Student: The target is the valyl-tRNA synthetase tRNA-binding arm domain-containing protein from Comamonadaceae.

Target sequence: MNQVPSHPALDEARSRTDQVQHDLEVASAELGLTHGALERELPPHVKKGDIAWAIQQNKVLERKVQEAAEELEEVTELLQQAQGGRS

Starting binder sequence: SSSTAERAARLKRKLEERIKKGGSPPSSLALESLISIIEAAANDDDETQEEILDFGENMLEELEEAE

The predicted pose of the binder on its target:
């Protein structure tokens, strides 16, 4: 698979979108590992009040970042389609 | 206590330094989340603060070993 010639702005957009998607996927994975470690390694009596809320916000952020990465995957596919459909 | 407060401040500074080195903003989100948890523990009892700090310090050591 390759890009359509003479569309350098689309090439750049696709490249930047791919990089951001990758960074978000890594961030989502790191947040997921952090959440799992927090749930597994902290005793239950520590996970209360503001601490429990902060741990839950980590899981919420993981989910939002994962969803953003999935949306960027679709943007990348649309950019690729726009480039390939003009040849 | 003042001893756990100093541990928390030191750990936060190390995490913040790593965030600055990490490059793109998404790559630091897990570290920022850990900082938030350390801050949430600040007014809890000493045992709870120590558990959170032990966890955070261990996690940072593992990250530094993995490069």
């Amino acid at each position: 698979m390759n890009q359509v010639p003479s569309h350098p702005a689309l090439d750049e957009a696709r490249s930047r979108t791919d990089q951001v998607q990758h960074d978000l996927e890594v961030a989502s994975a790191e947040l997921g590992l952090t959440h799992g470690a927090l749930e597994r390694e902290l005793p239950p009596h520590v996970k209360k009040g503001d601490i429990a809320w902060a741990i839950q916000q980590n899981k919420v952020l993981e989910r939002k970042v994962q969803e953003a990465a999935e949306e960027l995957e679709e943007v990348t596919e649309l950019l690729q389609q726009a480039q390939g459909g003009r040849s | 206590s003042s001893s756990t407060a100093e541990r928390a401040a030191r750990l936060k500074r190390k995490l913040e330094e790593r965030i600055k080195k990490g490059g793109s903003p998404p790559s630091s989100l897990a570290l920022e989340s850990l900082i938030s948890i350390i801050e949430a523990a600040a007014n809890d009892d000493d045992e709870t603060q120590e558990e959170i700090l032990d966890f955070g310090e261990n996690m940072l050591e593992e990250l530094e070993e993995a490069e």

Tutor: Every structure and outcome we discuss is a computed prediction, not a laboratory measurement.

Student: What does D44N/E47T/I52L/F55W do to the starting binder?

Tutor: It is expected to reduce affinity sharply. In the binder's third helix, F55 originally rests against target A37, L38, E41 and L42, and I52 against target L42, V46 and I51. Binder D44 and E47 only graze the target. The variant has no reliable placement, so crowding by the larger tryptophan is only a guess.

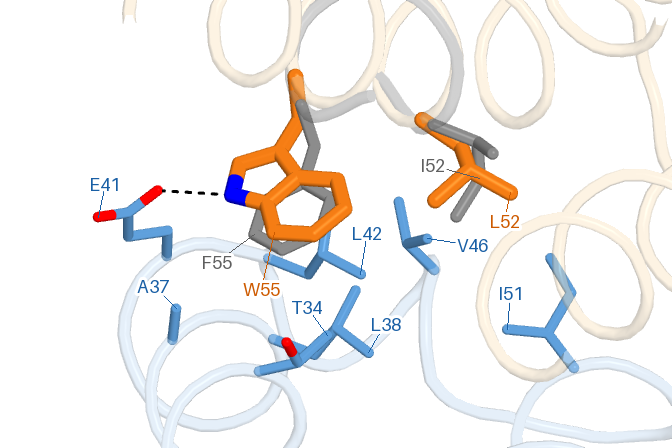
Binder F55W/I52L near target L38, L42 and V46, with old side chains gray, new ones orange and target residues blue. Here and below, any dashes link polar atoms that lie close in one sampled model; some don't hold up in repeat predictions, and the text doesn't count them.

Student: And P26L/E51L/I52V/F55Y?

Tutor: That is a far poorer predicted binder than the start. Binder P26, in a loop, originally touches target D23 and L24, while E51, in the binder's third helix, meets target P43 and V46. The new arrangement is too uncertain to show which replacement hurts.

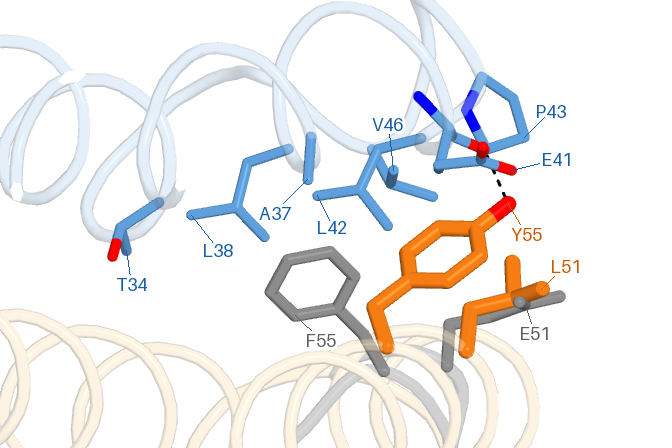
Binder F55Y/E51L beside target L38, E41, P43 and V46.

Student: How does P26Y/A41L/D44R/E47T fare?

Tutor: It is expected to reduce affinity greatly. Binder A41, in the second helix, sits against target I51, where leucine might need too much room. Tyrosine also removes proline's constraint on the binder loop. Without a dependable pose, both explanations stay tentative.

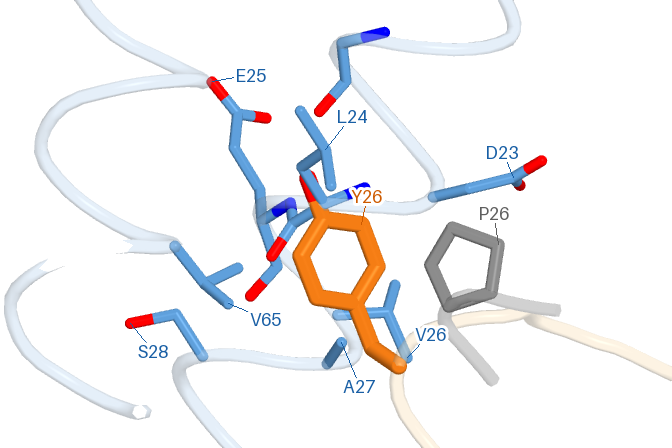
Binder P26Y laid onto the earlier pose, near target D23, L24 and A27.

Student: What about D44E/F55Y?

Tutor: It is a much poorer predicted binder, with no clear docking position. Binder loop residue D44 only brushes target I51, so suspicion falls on tyrosine's hydroxyl, which may be costly to bury near target L38 and L42. The two replacements are not separated, though.

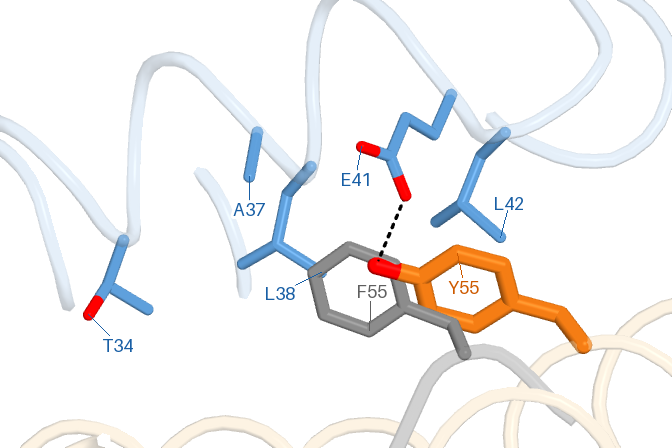
Binder F55Y facing target A37, L38, E41 and L42.

Student: What happens with P26A/A40E/E47Q/F55L?

Tutor: This design is expected to reduce affinity severely. Binder A40, in the second helix, lies against target D50 and I51, so glutamate could bring like charges together. No trustworthy complex emerges to check that.

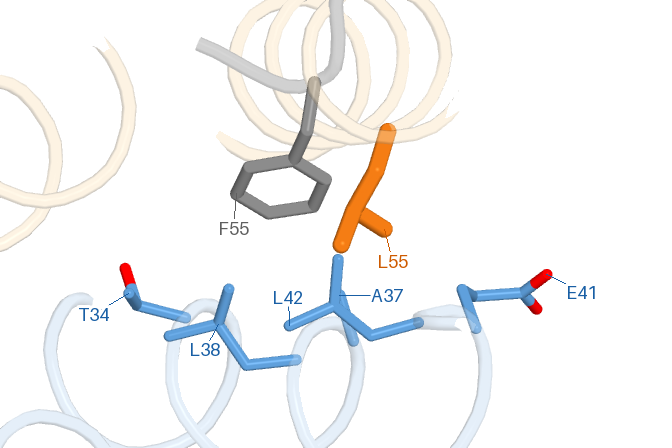
Binder F55L near target A37, L38 and L42.

Student: And L29I/S33G/I37F/A40I, all in the binder's second helix?

Tutor: They give a far poorer predicted binder, with uncertain placement. Originally, binder L29 touches target L31 and L61, binder S33 hydrogen-bonds to target N58, and binder I37 nestles against target L38, A54 and I55. Glycine lacks serine's hydroxyl and tends to loosen helices, which may contribute.

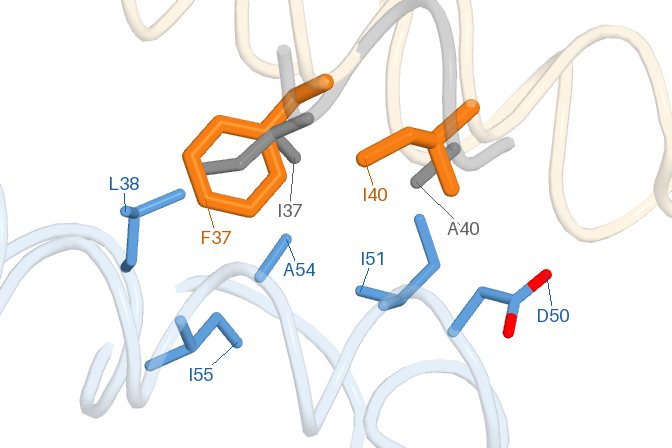
Binder I37F/A40I beside target L38, D50, I51 and A54.

Student: What comes of L29V/A30F/A40M/A41S?

Tutor: It is expected to reduce affinity markedly, and the binder shifts. Binder A30 touches target E30 and L31, whereas F30 meets target T34, A37 and L38. Despite some new contacts, binder P26 leaves target D23 and L24, and binder S41 lacks alanine's contact with target I51. The bulky ring plausibly forces the move.

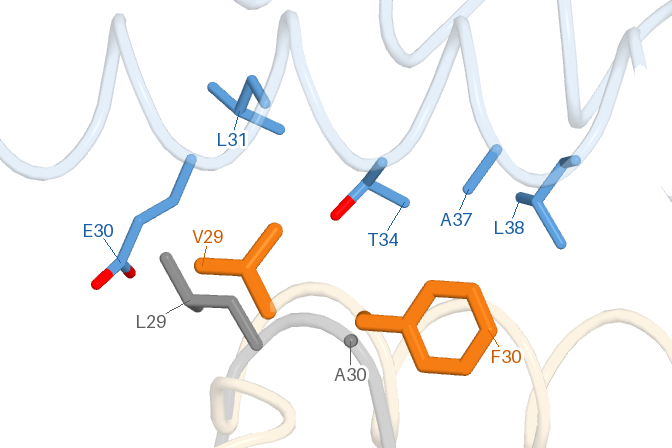
Binder A30F/L29V near target L31, T34 and L38, with the old binder laid onto the new pose.

Student: How about T4N/E16R/I37F/N58R?

Tutor: That is a poorer predicted binder. Binder F37 keeps isoleucine's partners and adds target N58, while binder R58 forms a new salt bridge with target E41. However, binder L29 and A30 lose their packing against target L31, which may outweigh those gains. Binder positions 4 and 16, in the first helix, make no lasting target contact either way.

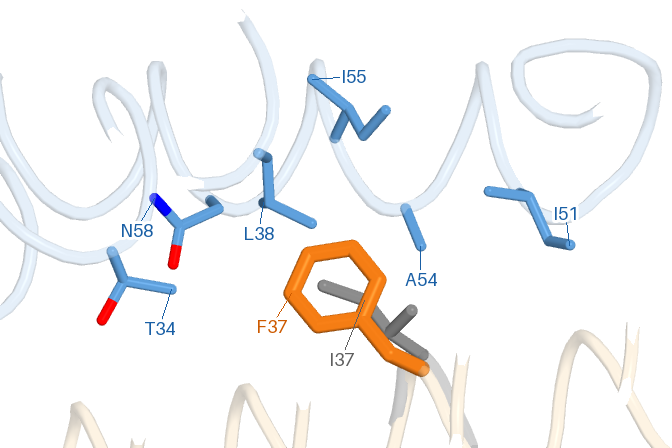
Binder I37F among target L38, A54, I55 and N58.

Student: What does P26I/A41L give?

Tutor: A much poorer predicted binder, without a credible pose. Losing proline beside target D23 and L24, or adding bulk against target I51, could each be responsible.

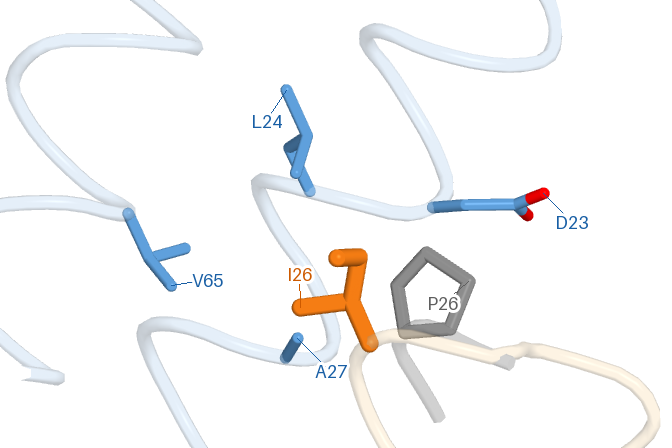
Binder P26I near target D23, L24 and A27.

Student: And A40S/E47D/E51M/F55Y?

Tutor: It is expected to reduce affinity steeply, so the start remains the running best. The new contacts cannot be resolved. Tyrosine facing target L38 and L42 is again a suspect, but again it has company.

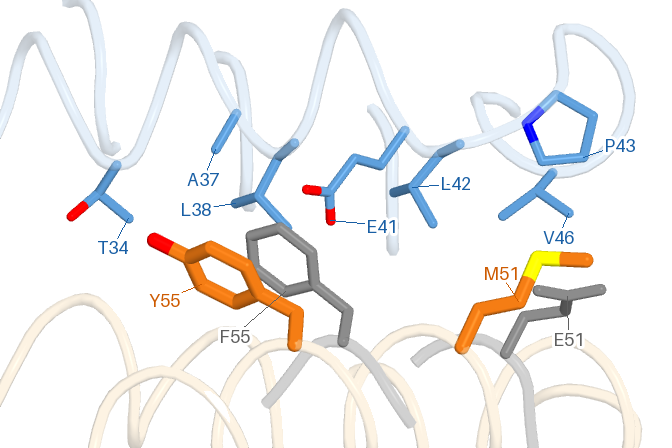
Binder F55Y/E51M beside target L38, L42, P43 and V46.

Student: How does P26A/L29K/E47S/T48Q do?

Tutor: It is a far poorer predicted binder and finds no convincing position. Lysine puts a charge where binder L29 meets the nonpolar target L31 and L61. Glutamine lengthens a third-helix side chain that rests on target V46. Either might fit badly.

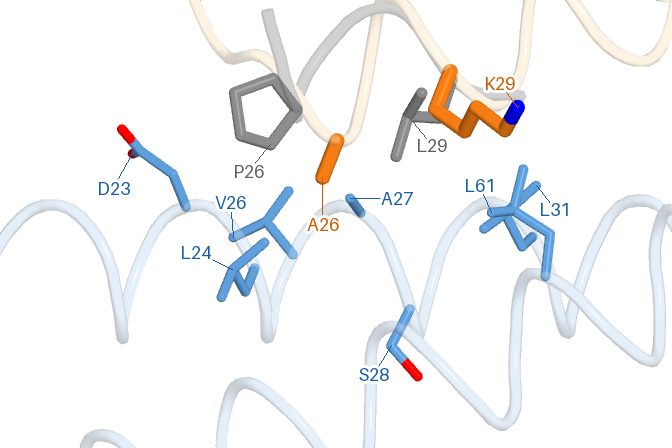
Binder P26A/L29K laid onto the earlier pose, near target D23, L24, L31 and L61.

Student: What about E39D/E51H/F55V/M59R?

Tutor: This design is expected to enhance affinity and becomes the running best. In the third helix, binder M59 simply touches target T34. R59 lies along target L33 and T34 and hydrogen-bonds to target T34 and the backbone of target E30. Binder V55 retains target A37, L38 and E41 but loses L42, binder H51 keeps target P43 and V46, and binder position 39 stays out of steady contact.

Elsewhere, binder L63 reaches target E30, while the second helix gives up some packing. Arginine's long stem and hydrogen-bonding tip seem suited to this partly polar patch, although no replacement can take sole credit.

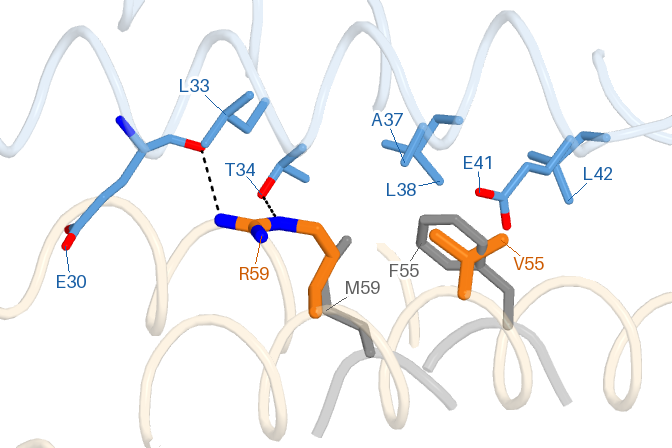
Binder F55V/M59R along target E30, L33, T34, L38 and E41.

Student: With those replacements carried forward, what does E47Q/R59W do?

Tutor: It is expected to reduce affinity greatly, leaving the pose undetermined. Binder E47 hardly reaches target H45, so the likelier cause is that tryptophan cannot reproduce arginine's hydrogen bonds.

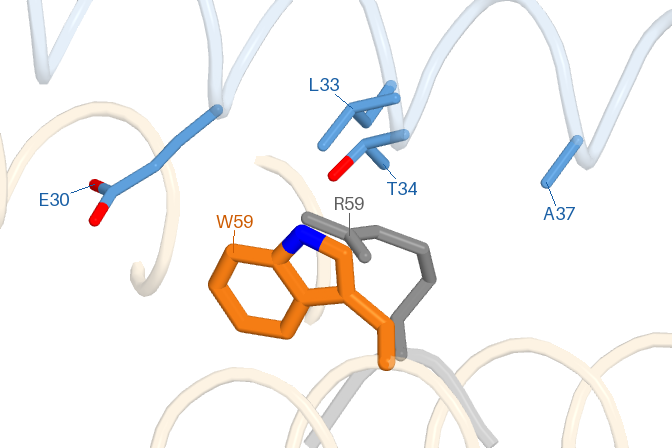
Binder R59W near target E30, L33 and T34.

Student: And L29Q/S33A/A41R/E47M?

Tutor: That is a much poorer predicted binder than the running best. Binder L29 is by now peripheral, but alanine cannot make binder S33's hydrogen bond to target N58, and arginine may crowd target I51. Both are inferences, since no reliable complex results.

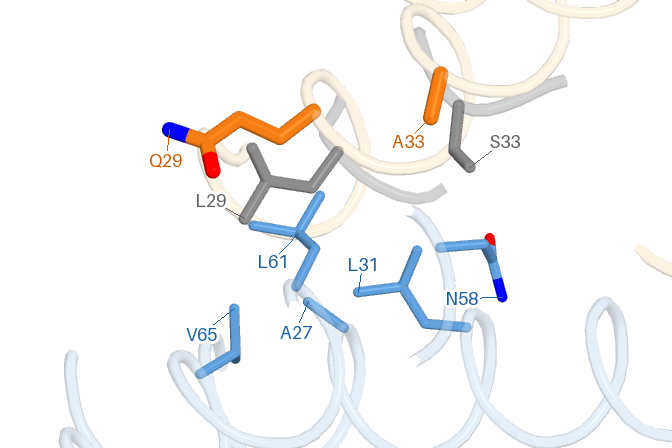
Binder L29Q/S33A laid onto the earlier pose, near target L31, N58 and L61.

Student: How does P26I/A30K/A40Q/E47M compare?

Tutor: It is expected to reduce affinity sharply. Long polar side chains replace the binder alanines facing target E30 and L31, and target D50 and I51. They may keep the helices apart, though the new geometry is unclear.

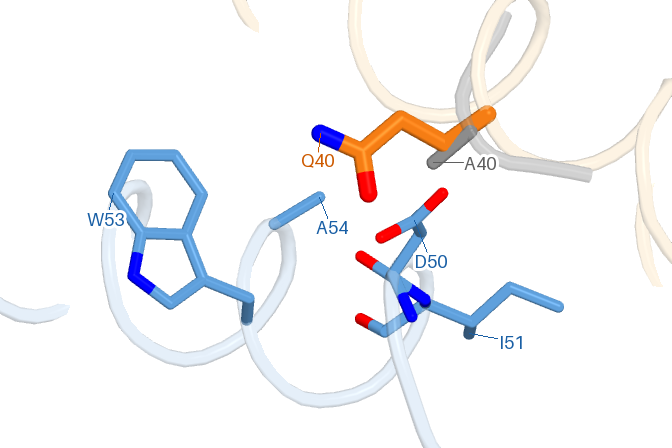
Binder A40Q laid onto the earlier pose, beside target D50, I51, W53 and A54.

Student: What happens with A30L/L63I?

Tutor: The result is a far poorer predicted binder with no settled placement. Both original binder residues touch target E30. A shortage of room at binder position 30 would fit the phenylalanine and lysine designs too, but L63I may share the blame.

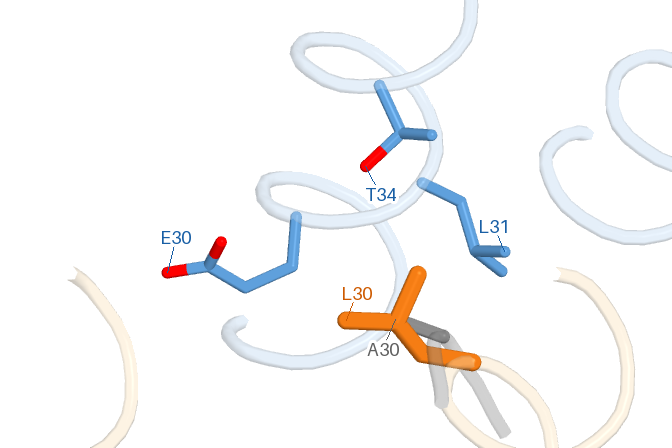
Binder A30L facing target E30, L31 and T34.

Student: And P26K/R59F?

Tutor: It is expected to reduce affinity severely. Binder K26 still meets target D23 and L24, and binder F59 still lies against target L33 and T34. But arginine's hydrogen bonds vanish, as does binder L63's contact with target E30. This suggests that packing alone serves position 59 less well, although P26K may also matter.

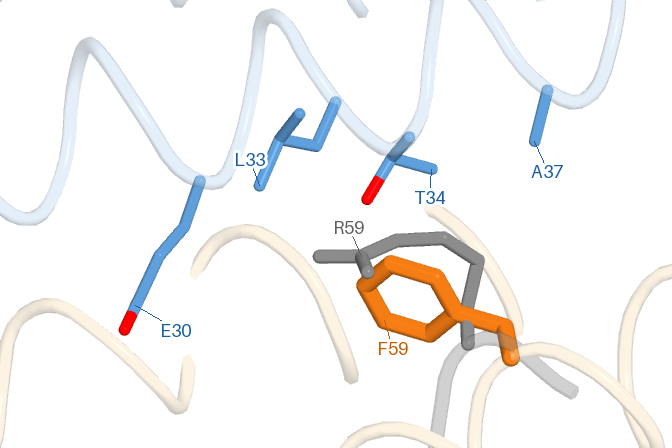
Binder R59F beside target E30, L33 and T34.

Student: What about I52V/G56V?

Tutor: It is a better predicted binder and becomes the running best. Binder V52 keeps target L42 but loses target I51, binder V55 gains target L42, and binder R59 loses its bond to the target E30 backbone. Binder position 56 has no persistent target contact before or after. The contacts do not readily explain the gain; replacing glycine may steady the third helix.

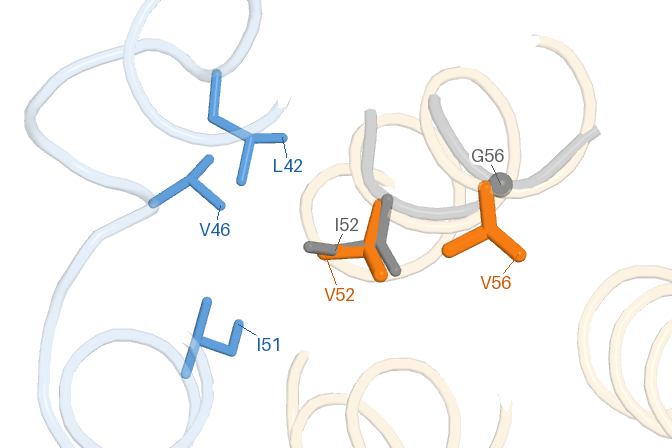
Binder I52V/G56V with target L42, V46 and I51.

Student: Which design is best overall?

Tutor: The one carrying E39D/E51H/I52V/F55V/G56V/M59R. It is a better predicted binder than the start, with a confidently modelled interface.

Final sequence: SSSTAERAARLKRKLEERIKKGGSPPSSLALESLISIIDAAANDDDETQEHVLDVVENRLEELEEAE

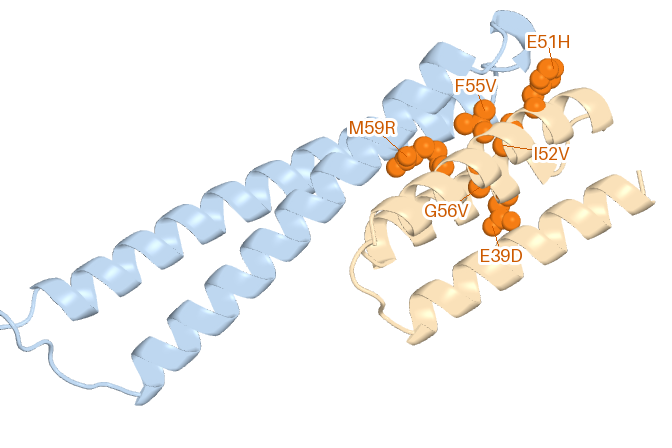
The final complex, with the target pale blue, the binder pale orange and side chains that differ from the start as orange spheres.

Student: So what does this target want from a binder?

Tutor: The predictions favor two helices presenting compact, mostly nonpolar side chains. Binder I37, V52 and V55 cover the patch around target L38 and L42, while binder T48 and H51 meet target V46. Small alanines appear to suit binder position 30, against target E30 and L31, and positions 40 and 41, against target I51. Hydrogen bonds link binder S33 to target N58 and binder R59 to target T34, with binder L63 resting on target E30 nearby.

The predictions disfavor designs that enlarge those alanines, replace binder P26, or introduce aromatic replacements at binder positions 37, 55 or 59. Since every design changes several residues together, these preferences are patterns rather than isolated effects.